Minibinder variants against a WYL domain-containing protein

The target is a WYL domain-containing protein from Chlamydiota.

Target sequence: MLKILELFSTLRMRWYYPVSLPADISLALGIDLPQKKIAFEDLMRFLISPKIRPKRLKRFMPREKAEAVFNGAVRKDVFAYNSVYSYYFRNGWLEFILQFDNKSRLRRIYVQHKDIYQDDGVEINLNTLSA

Starting binder sequence: GVRYLFDILEYLIRRLSAGEEFSREYLKDAIERVKRFRDANPGNLLIKDTADMLIRAIEKELAFGSGRFLKRLHIVYHIYREFIEDDDLESELQ

All structures and effects on binding described here are computed by a model rather than measured.

Round 1. The binder's loop residue D86 forms salt bridges with the target's R107 and R108. What happens when D86N removes its charge? Prediction: Affinity is about the same in the model, and the starting design remains the parent sequence. N86 only grazes the arginines, while the binder's E92 pairs with R107, which may compensate.

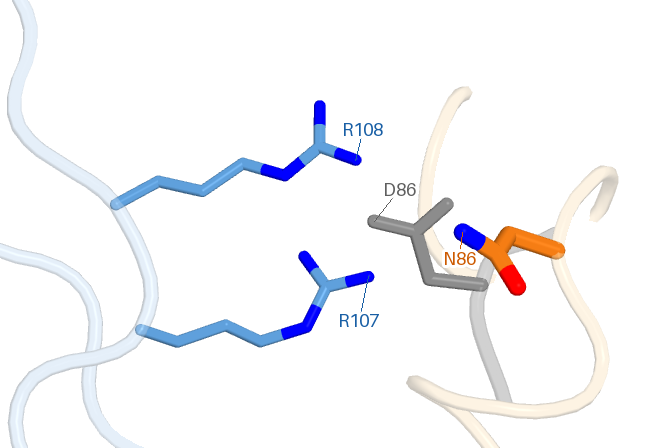
D86N beside R107 and R108, with the old side chain gray, the new one orange and target residues blue. Throughout, dashed lines are the polar contacts of just the one model drawn; some don't hold up in repeat predictions, and the text doesn't count them.

Round 2. K60, in binder helix 3, lies close to the target's R75. How does K60L affect binding? Prediction: The edit brings a large predicted gain and enters the parent sequence. L60 makes little contact with R75, so the benefit probably comes from relieving repulsion between positive charges more than from new packing.

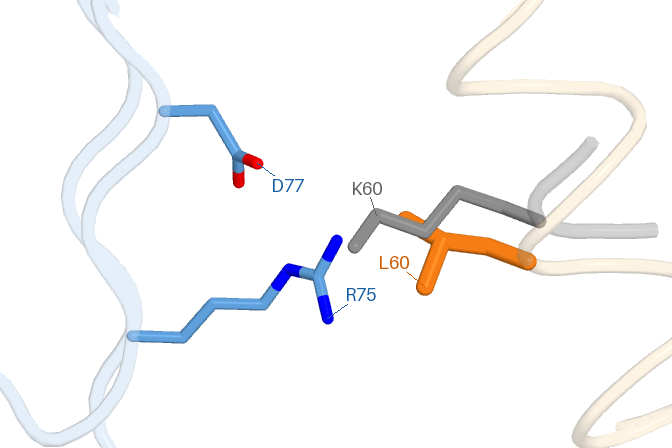
K60L with the target's R75 and D77.

Round 3. Also in helix 3, the binder's R56 sits near the target's R75, rests against F79 and V84, and forms salt bridges with D77 and E95. What follows from reversing its charge with R56D? Prediction: Predicted affinity is much lower, so R56 stays. D56 pairs with R75 and still touches F79, but it now places a negative charge beside D77. The new salt bridge apparently cannot replace arginine's reach and its attraction to the target's acids.

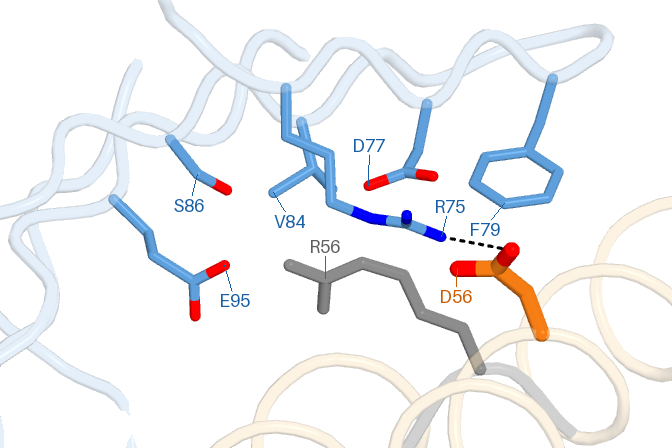
R56D with the target's R75, D77, F79, V84 and E95.

Round 4. The binder's D49, in helix 3, lies against the target's F79–Y81 loop and hydrogen bonds to the backbone of A80, Y81 and N82. What does deleting the side chain with D49G do? Prediction: Computed binding hardly moves, and the parent sequence stands. G49 loses those bonds and only brushes F79 and A80. Aspartate's bonds may just repay the cost of withdrawing its charge from water.

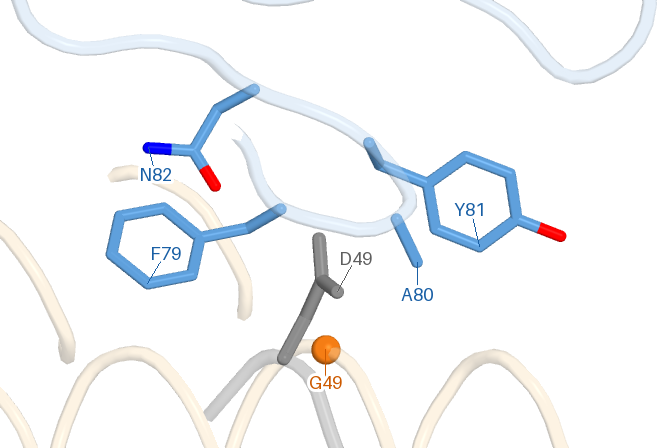
D49G with the target's F79, A80, Y81 and N82.

Round 5. H74, in binder helix 4, leans on the target's D119. How does H74F compare? Prediction: It gives a predicted loss and is dropped. F74 still meets D119, but a nonpolar ring is probably a poorer neighbor for a carboxylate than histidine is. Some helix 3 contacts also disappear, so the cause may not be purely local.

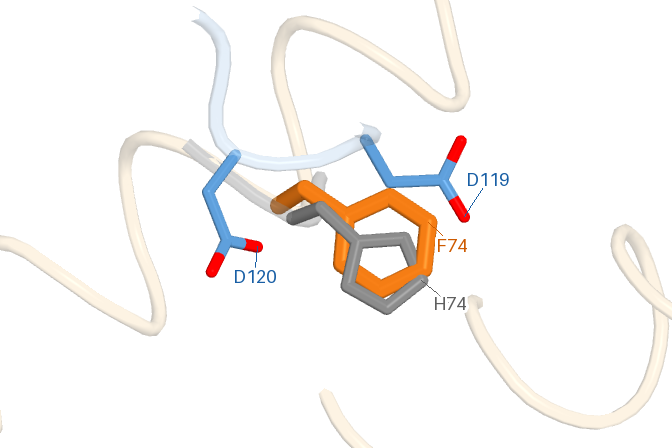
H74F with the target's D119 and D120.

Round 6. The binder's R56 reaches across the target's F79 and V84 and pairs with D77 and E95. What is the effect of an aromatic side chain here, through R56Y? Prediction: The predicted loss is large, and the parent sequence keeps arginine. The model cannot place this binder reliably, leaving no new contacts to interpret. Together with R56D, the result suggests that the site favors a long, flexible, positive side chain.

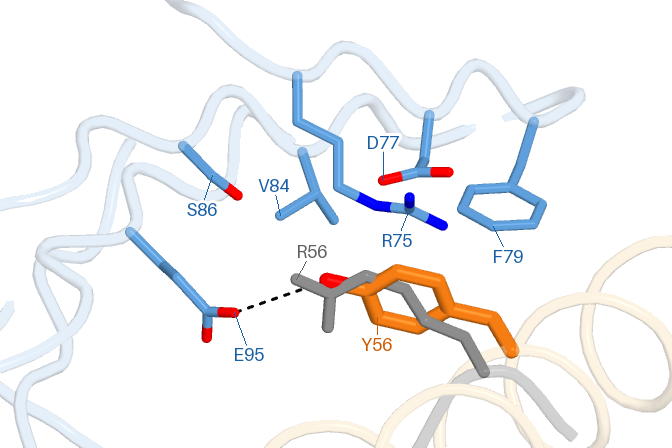
R56Y with the target's R75, D77, F79, V84 and E95.

Round 7. In helix 4, the binder's I75 nestles among the target's I97, Y110, Q112 and D120. How does I75F fare? Prediction: Predicted affinity falls sharply, and I75 is retained. F75 touches I97, Y110 and Q112 but not D120. Nearby, the binder's K71 loses its backbone hydrogen bond to Q112, and its H78 parts from Y110. The ring is probably too bulky for the helix to sit closely.

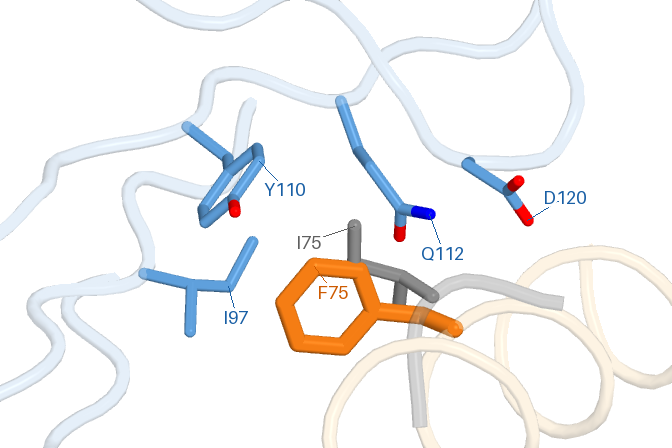
I75F with the target's I97, Y110, Q112 and D120.

Round 8. The binder's D49 hydrogen bonds to the target backbone at A80, Y81 and N82. What happens with D49N, which swaps the acid for an amide? Prediction: Predicted affinity is higher, and the parent sequence now carries D49N/K60L. N49 keeps the backbone bonds and also bonds to the N82 side chain. A neutral amide can both donate and accept hydrogen bonds, and likely costs less to bury. Contacts shift elsewhere too: the binder's R72 gains a salt bridge to the target's D77, while the binder's R56 loses its bridge to E95.

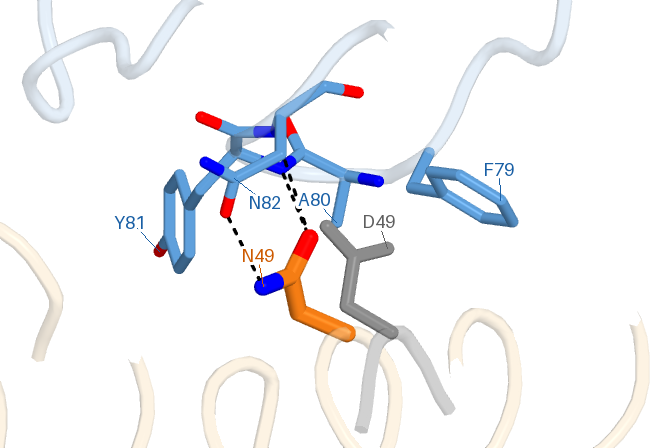
D49N with the target's F79, A80, Y81 and N82.

Round 9. D87, in binder helix 5, has no lasting contact with the target. What does D87N do? Prediction: A large predicted loss results, so the edit is set aside. N87 makes no steady contact either. Some distant interactions change, including loss of the bridge from the binder's R72 to the target's D77, but the contacts do not explain a drop of this size.

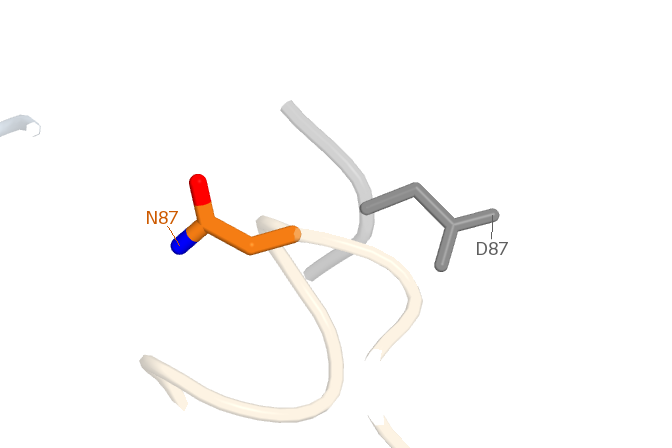
D87N, with the old binder laid onto the new pose and no target residue close enough to draw.

Round 10. The binder's L60 lightly touches the target's R75 and D77. With N49 present, what comes of restoring lysine through L60K? Prediction: Predicted affinity is lower, and leucine stays. K60 again puts a positive charge near R75, supporting the repulsion inferred in round 2.

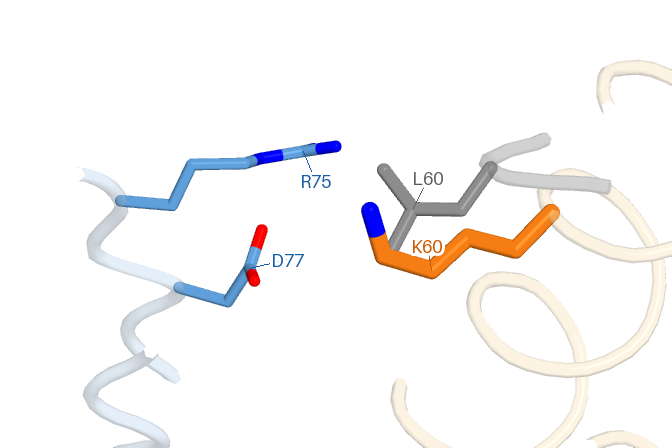
L60K with the target's R75 and D77.

Round 11. The binder's N49 rests on the target's Y81 and hydrogen bonds along A80–N82. How does another polar side chain, introduced by N49H, perform? Prediction: This is a large predicted loss, leaving the parent sequence unchanged. No dependable bound arrangement emerges. Since glycine is tolerated here, the likely problem is that the larger, rigid ring fits poorly against the target backbone.

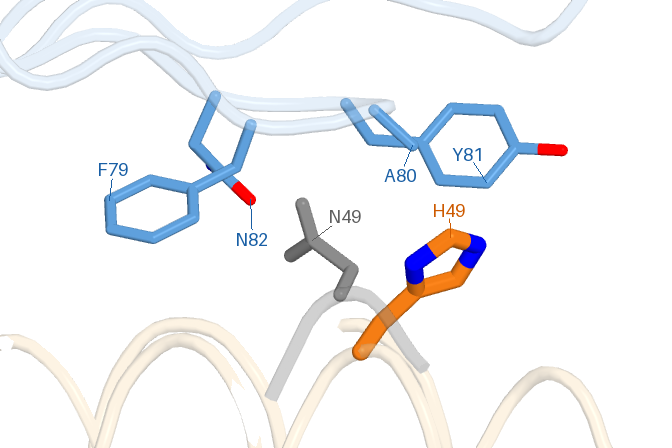
N49H with the target's F79, A80, Y81 and N82.

Round 12. I79, in binder helix 4, contacts the target's N82 in the parent sequence. What does shortening it with I79V change? Prediction: Predicted affinity holds roughly level, and the edit is not adopted. V79 only skims N82 and Q99, suggesting that isoleucine's extra carbon contributes little.

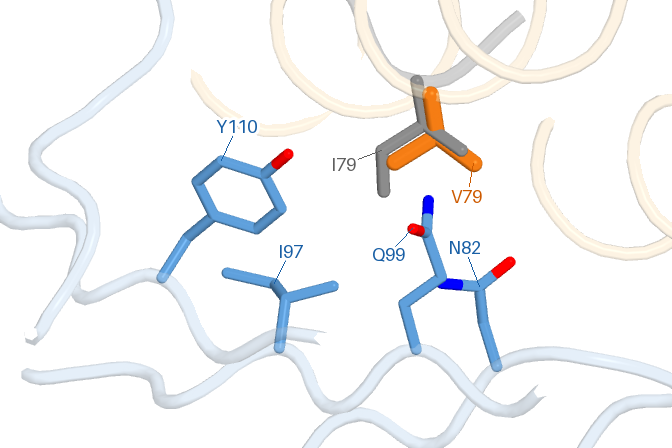
I79V with the target's N82, I97, Q99 and Y110.

Round 13. The binder's F64, in helix 3, sits against M13 on a target helix. What is the result of enlarging the ring with F64W? Prediction: There is no clear predicted gain or loss, so F64 remains. W64 spreads over the target's R12, M13 and Y16 and makes a backbone hydrogen bond with S9. These added contacts may be too exposed to contribute much.

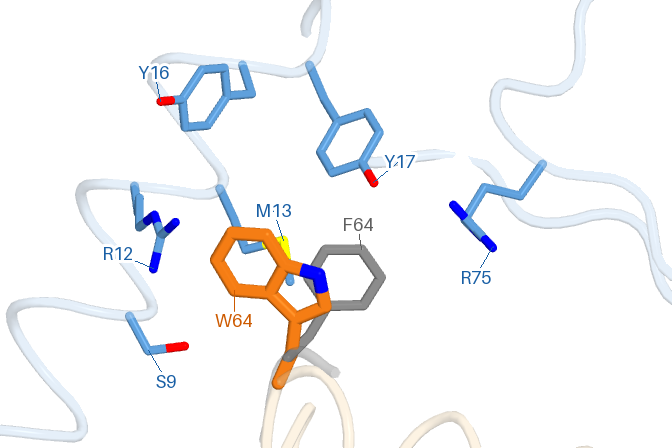
F64W with the target's S9, R12, M13 and Y16.

Round 14. E92, in binder helix 5, makes a backbone hydrogen bond to the target's N102. How does the shorter acid of E92D compare? Prediction: Modelled affinity is essentially unchanged, and the parent sequence keeps E92. D92 preserves the bond and lies against N102, while the binder's L93 loses contacts with the target's Y81 and D101. These changes may offset each other, or may all matter little.

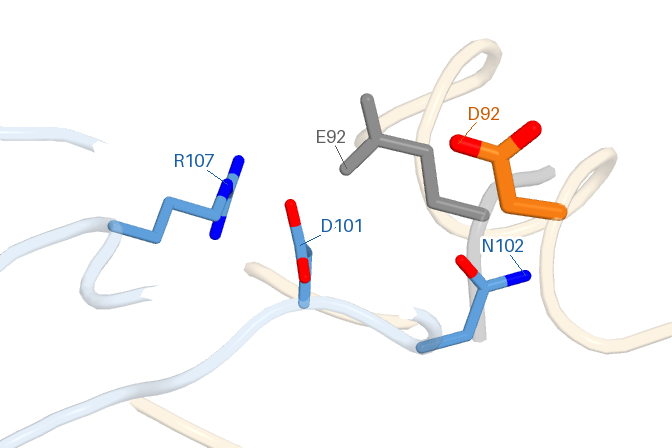
E92D with the target's D101, N102 and R107.

Round 15. In the current parent sequence, the binder's D86 pairs with the target's R107. What does D86S do? Prediction: Expected binding is much the same, and the edit is not carried forward. S86 scarcely reaches R107, and the binder's E92 takes over the salt bridge. As with D86N, another acid seems able to stand in.

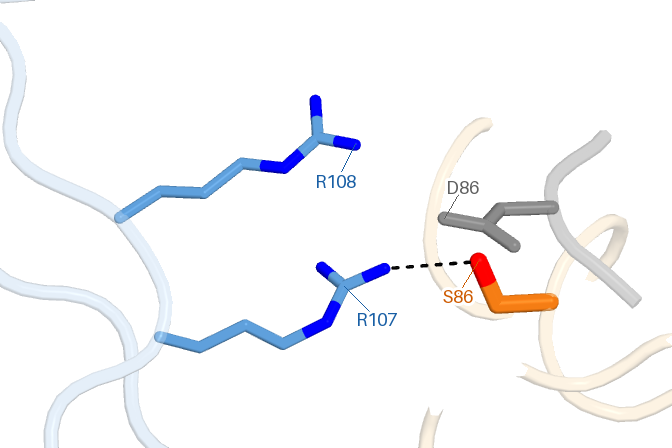
D86S with the target's R107 and R108.

Round 16. The binder's E92 meets the target through its backbone bond to N102. What follows when E92S makes it small and neutral? Prediction: Little changes in predicted affinity, and the parent sequence stands. S92 has no persistent contact, and the binder's L93 again loses interactions with the target's Y81 and D101. This end of helix 5 probably adds little.

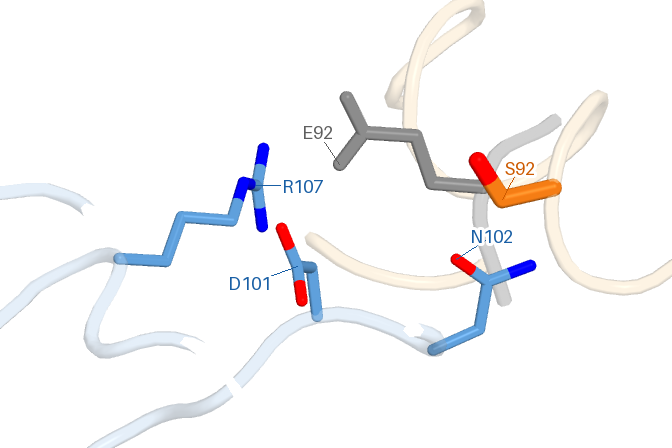
E92S with the target's D101, N102 and R107.

The best design overall is D49N/K60L, with a large predicted gain over the start.

Final binder sequence: GVRYLFDILEYLIRRLSAGEEFSREYLKDAIERVKRFRDANPGNLLIKNTADMLIRAIELELAFGSGRFLKRLHIVYHIYREFIEDDDLESELQ

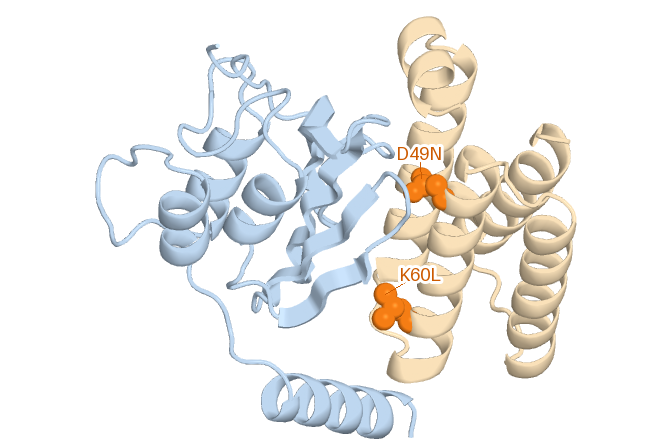
The final complex, with the target pale blue, the binder pale orange and the side chains changed by D49N/K60L as orange spheres.

The predictions favor an interface carried by binder helices 3 and 4. On helix 3, they prefer a compact neutral amide at position 49 to bond with the target's A80–N82, arginine at 56 beside the target's D77 and F79, and an uncharged residue such as leucine at 60 near the target's R75. On helix 4, they prefer polar histidine at 74 beside the target's D119 and aliphatic isoleucine at 75 against the target's I97 and Y110. Binder positions 64, 79, 86 and 92 tolerate the edits tried, without predicted benefit.

The predictions argue against lysine at binder position 60, histidine at 49, aspartate or tyrosine at 56, and phenylalanine at 74 or 75. They also favor keeping the binder's D87, even though it has no steady contact with the target.